Designing a minibinder for holo-[acyl-carrier-protein] synthase

The target is holo-[acyl-carrier-protein] synthase from Eubacteriales.

Target sequence: MIIGIGVDMCSISRMEKLVDNNRFVERIFTSDEKTYAESRGVFKVSSLAAMFAAKEAFMKAIGTGIGPVPFKDIQIIHNELGKPYFVLHGKAEDILKQLGGESTHLSISHEGDIAIAFVVLEGNREL

Starting binder sequence: RATAAQLREALRRVIEDPSPRNAAEFERLAVELHQNGDMTPETRRLILQFLRFMDRVWARRNRV

Structure prediction before any mutation:
Amino acid sequence: MIIGIGVDMCSISRMEKLVDNNRFVERIFTSDEKTYAESRGVFKVSSLAAMFAAKEAFMKAIGTGIGPVPFKDIQIIHNELGKPYFVLHGKAEDILKQLGGESTHLSISHEGDIAIAFVVLEGNREL
Amino acid sequence: RATAAQLREALRRVIEDPSPRNAAEFERLAVELHQNGDMTPETRRLILQFLRFMDRVWARRNRV
Repeated sequence: MIIGIGVDMCSISRMEKLVDNNRFVERIFTSDEKTYAESRGVFKVSSLAAMFAAKEAFMKAIGTGIGPVPFKDIQIIHNELGKPYFVLHGKAEDILKQLGGESTHLSISHEGDIAIAFVVLEGNREL
Repeated sequence: RATAAQLREALRRVIEDPSPRNAAEFERLAVELHQNGDMTPETRRLILQFLRFMDRVWARRNRV
């Protein structure tokens, strides 16, 4: 059963400006995510924009009225082929369980200056 | 108001041309159906089919 869906977009050029703010970067990205972005070379900022859009889409998928979750609780990791997956921690993990969520789906695409993230939350119980 | 028929048509367009614009239209319809409480077994299947398809598109783009 689908218990939540969210979509969000992040401008790469906007992210270029945001990454100059150390407080923003430290609030949003885990150390592993920063290390991954550094490994991307010329695509560093594009990767950061995609991960930010993914976190925002996840927050939309859990819905309004649940309360804020720390961005770092919503971690994106990548497999050998670079495919993104969520790893949830802390409050993000707790809220997904409260909603009856058991699995997450993440799809990322890029067009020009825009990274787009689509998030689907599945559970085996009706809410 | 989004419908299952519109979602089905949007998926067909994504399969024909998986451009970000076509993917975004499917995604918008999926969000709208969910927000309106119109999530049926059919719309669920279409959304999961979309996710599997986009994973294959992503893999093909990154094979080299």

Every structure and binding outcome here comes from computation, not experiment.

1. Problem: The starting binder is the first incumbent, the design to beat. What do the substitutions P20I + L51Y do to it? Solution: They are predicted to weaken binding greatly. Originally, binder P20 rests against target H110 and E111, and binder L51 against target H105, F118 and V120. The variant cannot be placed reliably. Tyrosine may be too bulky for the leucine's site, but either substitution could be responsible.

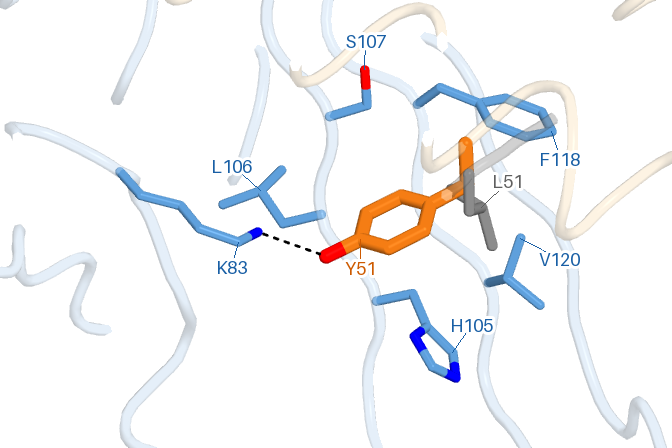
L51Y near target H105, F118 and V120, with the old side chain gray, the new one orange and target residues blue. Dashes in these pictures mark polar contacts in a single prediction; a bond that most other predictions lack is treated as absent in the text.

2. Problem: How does A30V + L51Q fare? Solution: It is expected to reduce affinity sharply. Binder A30 in helix 2 and L51 in helix 3 both meet target F118 in the incumbent, while the variant has no dependable binding geometry. Valine may crowd the ring, or polar glutamine may suit it poorly.

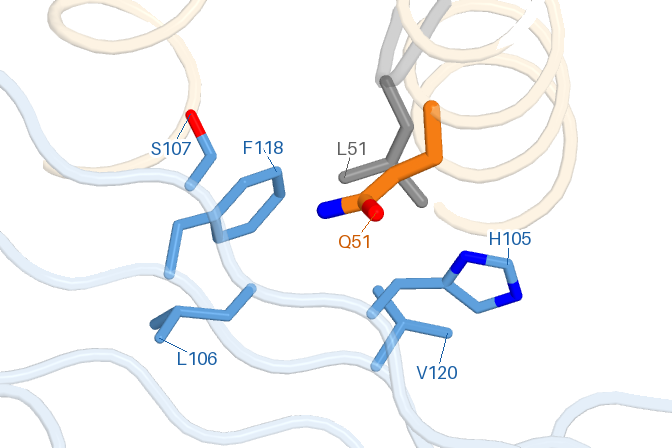
L51Q beside target H105, F118 and V120.

3. Problem: What follows from E27F + W58F? Solution: The predicted effect is strongly negative. Binder position 27 extends its reach from target F118 to I5, G6, V7 and V120, while binder position 58 leaves target L81, G82 and K83 for P84, I108 and H110. The binder shifts, gaining hydrogen bonds to target S107, but its A30 loses target F118 and its V31 loses target V7. The new contacts apparently fail to make up for the disturbed fit.

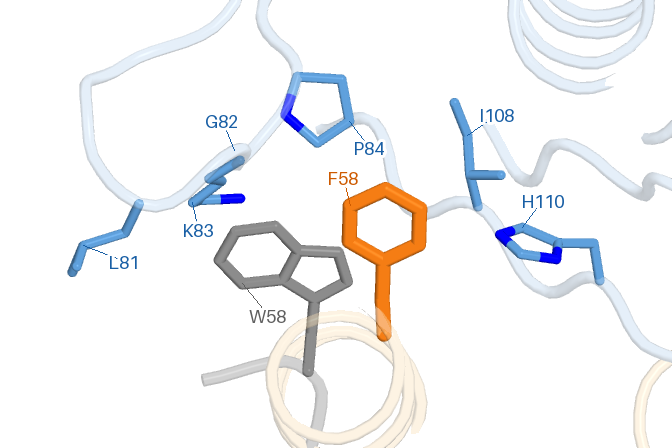
W58F with target L81, G82, K83, P84, I108 and H110.

4. Problem: What is the effect of E27A + I47E + F50H? Solution: Binding is predicted to diminish greatly. In the incumbent, binder E27 and F50 lie against target F118, and binder I47 against target I2 and V120. No trustworthy arrangement emerges for the variant. Placing a charge among those nonpolar side chains is a plausible cost, though I47E is not tested alone.

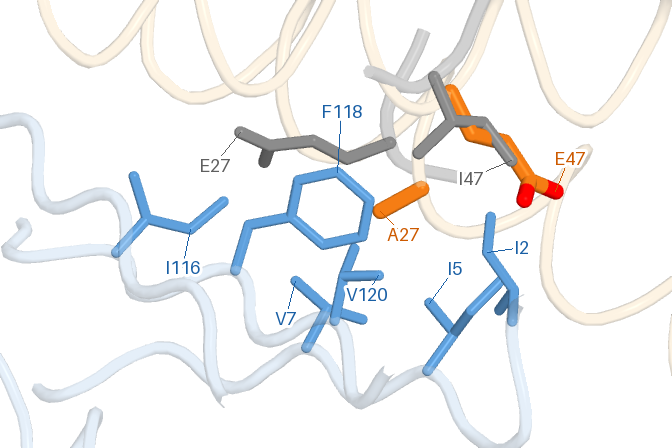
I47E and E27A near target I2, F118 and V120.

5. Problem: How does H34Y + F50M + D55Y compare with the incumbent? Solution: It is predicted to be very harmful. Binder Y34 keeps the histidine's contacts with target I3, G4 and I5, adding I2 and a hydrogen bond to the I3 backbone. However, binder M50 loses target F118, and binder Y55 touches target K83 without the former salt bridge. These losses probably outweigh the gain.

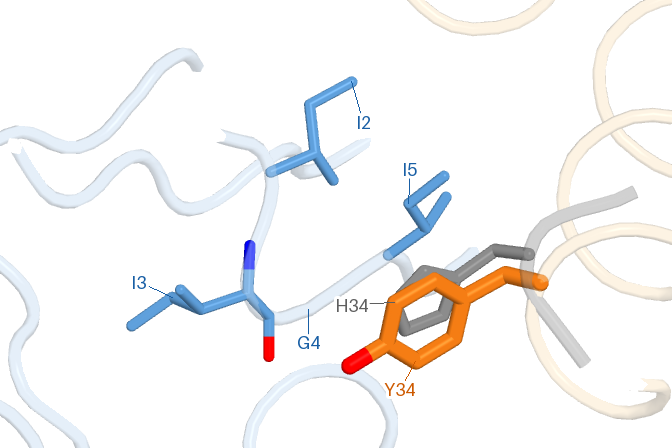
H34Y alongside target I2, I3, G4 and I5.

6. Problem: What does P20T + L48K do? Solution: It is predicted to weaken binding. Binder T20 stays against target H110 and E111 and adds a hydrogen bond to the H110 backbone. Binder K48 replaces the leucine's contact with target E122 by a salt bridge. Both look favorable, so the contacts do not explain this result.

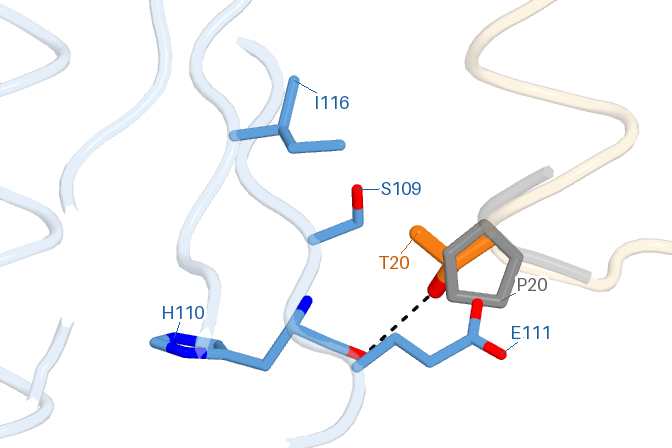
P20T beside target H110 and E111.

7. Problem: What comes of I47M + L48D + F50Y? Solution: The trio is expected to reduce affinity severely. The original helix 3 residues touch target I2, V120, E122 and F118, and the variant's placement is uncertain. Repulsion between binder D48 and target E122 is one possible cause, as is a poorer fit of the other two side chains.

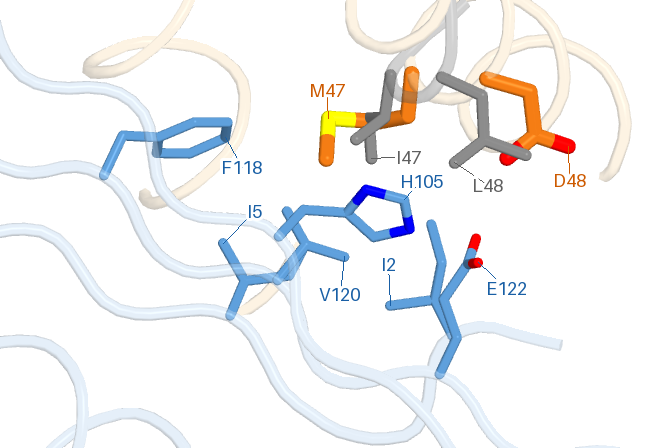
I47M and L48D near target I2, V120 and E122.

8. Problem: How does the binder respond to R44H + N62F? Solution: The predicted effect is heavily negative. Binder R44 lies against target I2 and forms a salt bridge with target E122, whereas binder N62 has no lasting partner. The variant cannot be positioned with confidence, but the shorter, mostly neutral histidine seems unlikely to preserve that bridge.

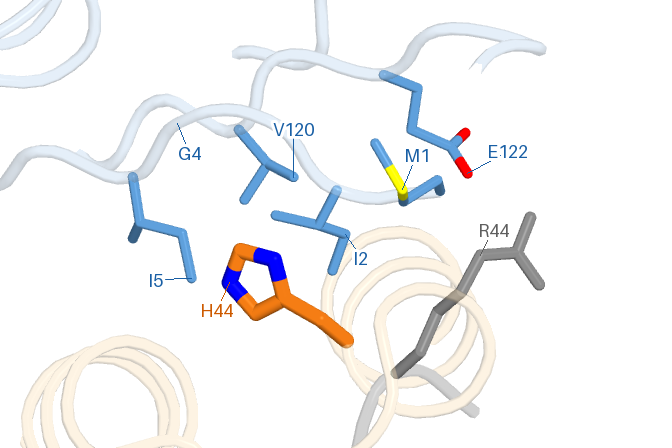
R44H, laid onto the earlier design's pose, near target I2 and E122.

9. Problem: What about R44K + L48K? Solution: This pair is predicted to diminish binding greatly. Binder K44 still touches target I2, but the salt bridge to target E122 passes to binder K48, and binder D55 loses its packing against target K83. Keeping a positive charge near target E122 is apparently not sufficient.

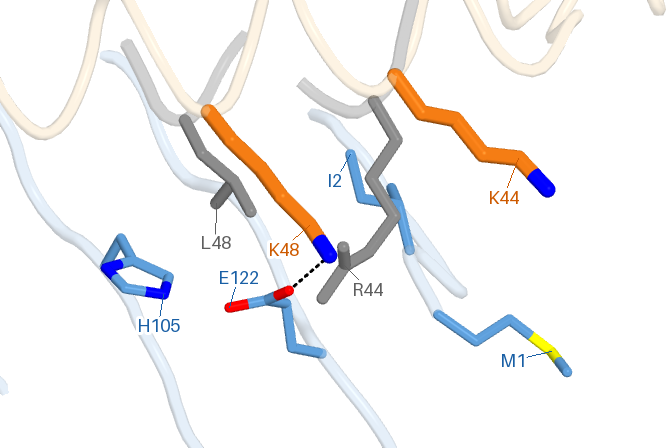
L48K and R44K with target I2 and E122.

10. Problem: How does R28F + H34Y fare? Solution: It is predicted to strengthen binding and becomes the incumbent. Binder R28 has no steady partner, but F28 reaches target V7 and M9, nonpolar side chains suited to an aromatic ring. Binder Y34 adds contact with target I2 and hydrogen bonds to the backbone of target I3 and G4. Either substitution may contribute, and the result suggests that trial 5 suffers from its other changes.

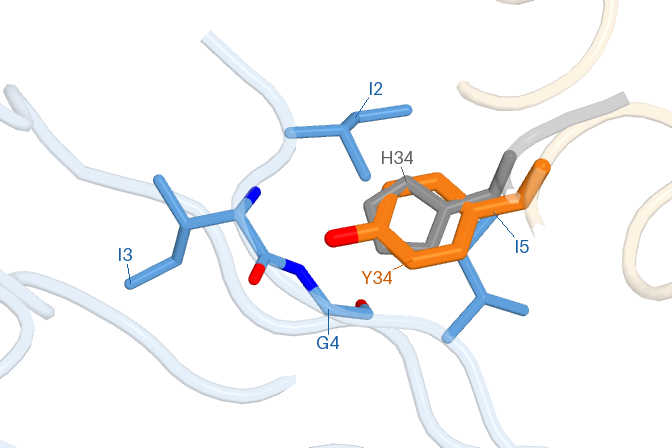
H34Y alongside target I2, I3, G4 and I5.

11. Problem: What follows from P20G + L48R? Solution: The pair is expected to enhance affinity and is carried forward. Binder G20 trades the proline's packing against target S109, H110 and E111 for a backbone hydrogen bond to E111. Nearby, binder R21 engages target E111 and binder A24 meets target I116, perhaps because glycine allows a closer approach. Binder R48 turns a simple contact with target E122 into a salt bridge. The two contributions cannot be separated.

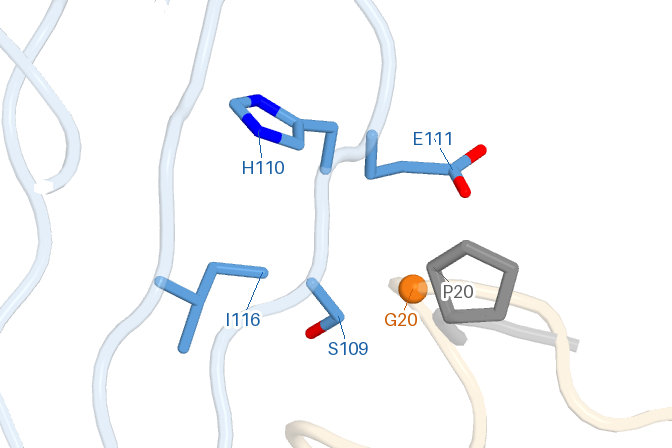
P20G near target S109, H110, E111 and I116.

12. Problem: What is the effect of A30G + L51Q? Solution: It is predicted to be highly harmful. Both binder positions lose target F118: binder G30 only grazes target I5, and binder Q51 retains target H105 and V120. Together with trial 2, this suggests that the ring needs closely fitted nonpolar cover, although neither trial isolates L51Q.

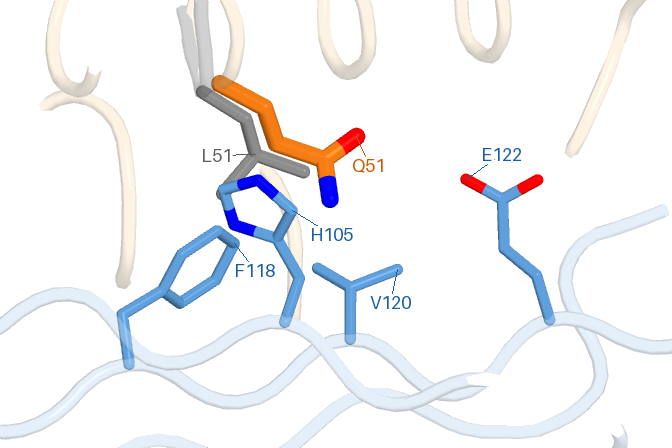
L51Q with target H105, F118 and V120.

13. Problem: What does R21I + N62L do? Solution: Binding is predicted to weaken sharply. Binder I21 preserves the arginine's packing and backbone hydrogen bond with target E111. Binder L62 gives up a faint contact with target L81, and binder A24 loses target I116. These small differences do not readily explain so large a drop.

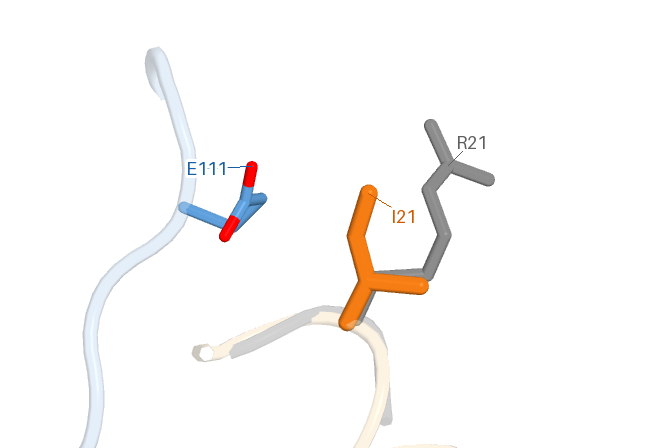
R21I beside target E111.

14. Problem: What comes of E27M + R44S + V64F? Solution: The set is predicted to boost binding and yields the next incumbent. Where binder E27 meets only target F118, M27 also reaches target V7 and I116, and binder I47 gains target F118. A flexible nonpolar chain plausibly suits this patch better than a carboxylate, though it is not tested alone. Binder R44, by now without its salt bridge, gives way to a serine that merely brushes target I2. Binder position 64 has no stable contact before or after.

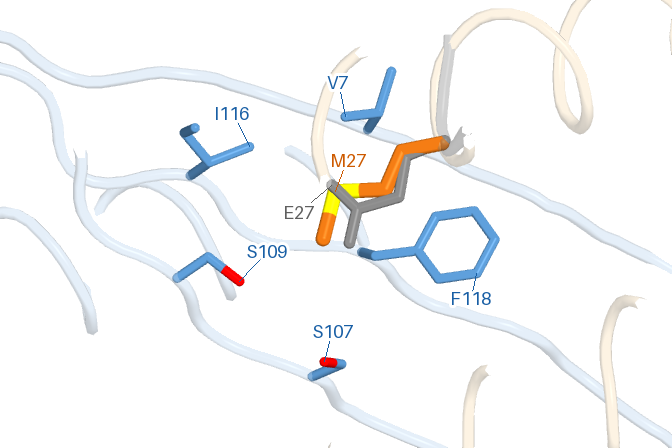
E27M near target V7, I116 and F118.

15. Problem: How does N36Q + I47V compare? Solution: It is predicted to be harmless but no real help, so the incumbent stays. Binder position 36 makes no steady contact in either form. Binder V47 keeps target I2 and F118 and adds V120, while binder M27 loses target I116. The smaller branched side chain appears tolerated.

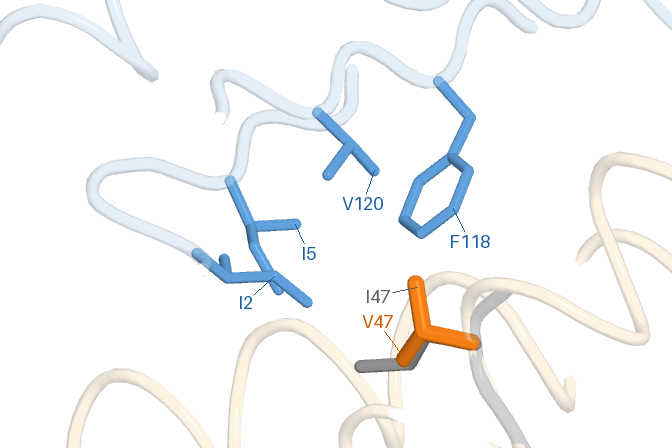
I47V with target I2, F118 and V120.

16. Problem: What about L29A + D38L + N62G? Solution: The predicted effect is about neutral, and the substitutions are not kept. Binder positions 29 and 38 have no lasting target partners either way, which may explain their tolerance. Binder N62 skims target R40 and L81, and its replacement skims only L81. Binder M27 again loses target I116.

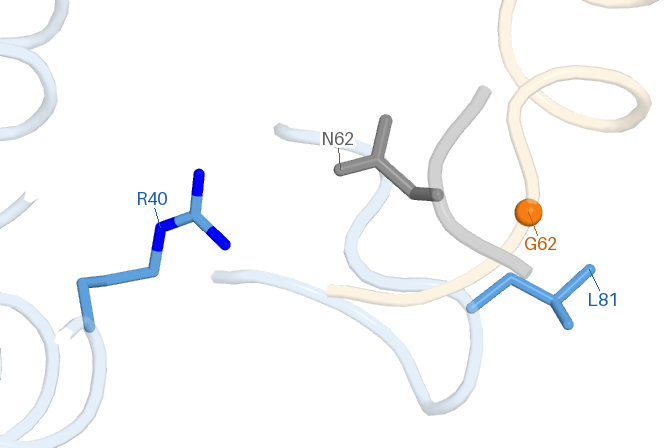
N62G near target R40 and L81.

17. Problem: How does the binder respond to G20P + R21A + I47V? Solution: The combination is expected to reduce affinity. Binder P20 again rests on target H110 and E111, but neither it nor binder A21 keeps a backbone hydrogen bond to target E111. Binder V47 makes the same contacts as in trial 15, so the changes at positions 20 and 21 are the likelier cause.

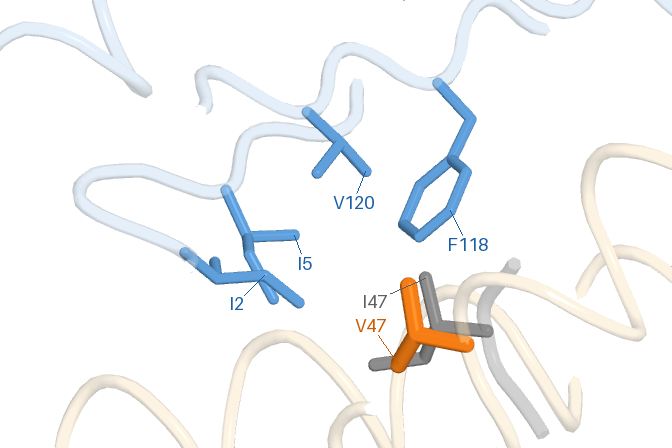
I47V beside target I2, F118 and V120.

18. Problem: What does M27E + A30L do? Solution: It is predicted to diminish binding greatly. Binder E27 keeps target F118 but gives up V7 and I116. Binder L30 adds target I5 to F118, yet binder Y34 loses packing against target I2 and I3, and binder I47 loses target F118. Leucine may wedge the surfaces apart while glutamate leaves nonpolar surface uncovered.

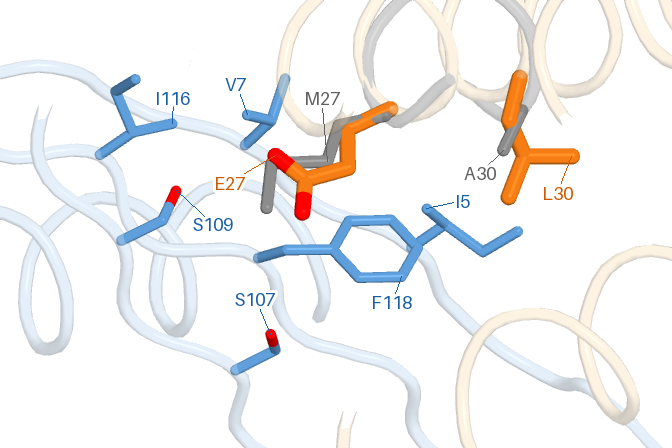
M27E and A30L with target I5, V7, I116 and F118.

The best design is the incumbent from trial 14. It carries P20G + E27M + R28F + H34Y + R44S + L48R + V64F, which together are predicted to strengthen binding greatly over the start.

Final binder sequence: RATAAQLREALRRVIEDPSGRNAAEFMFLAVELYQNGDMTPETSRLIRQFLRFMDRVWARRNRF

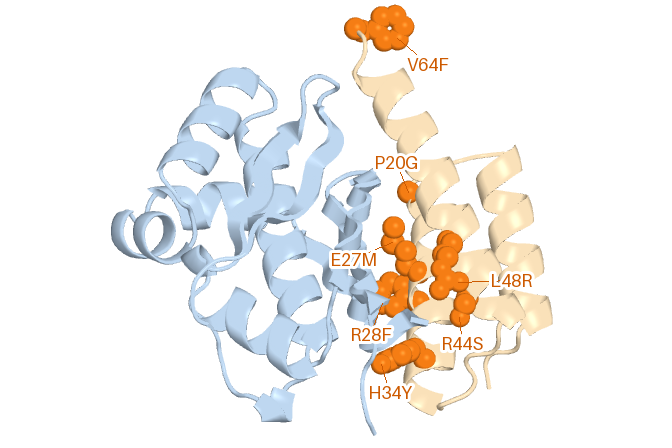
The final complex, with the target pale blue, the binder pale orange and side chains that differ from the start as orange spheres.

The predictions favor nonpolar cover for the target's strands, centered on target F118 and supplied by binder M27, A30, I47, F50 and L51. Binder F28 extends that cover to target V7 and M9, and binder V31 to target I5, G6 and V7. Alanine appears to be the suitable size at binder position 30, while position 47 accepts isoleucine or valine.

Around this core, they favor binder Y34 hydrogen bonding to the backbone of target I3 and G4, and the backbone of binder G20 and R21 bonding to target E111. Binder R48 and D55 supply opposite charges for target E122 and K83, respectively, and binder W58 lays a broad ring against target G82, K83 and P84.

Because the substitutions come in groups, advice on any one position is an inference. With that caution, the predictions favor avoiding polar or oversized replacements around target F118, an acid facing target E122, and changes that give up the salt bridge to target K83 or shift the binder for the sake of extra contacts.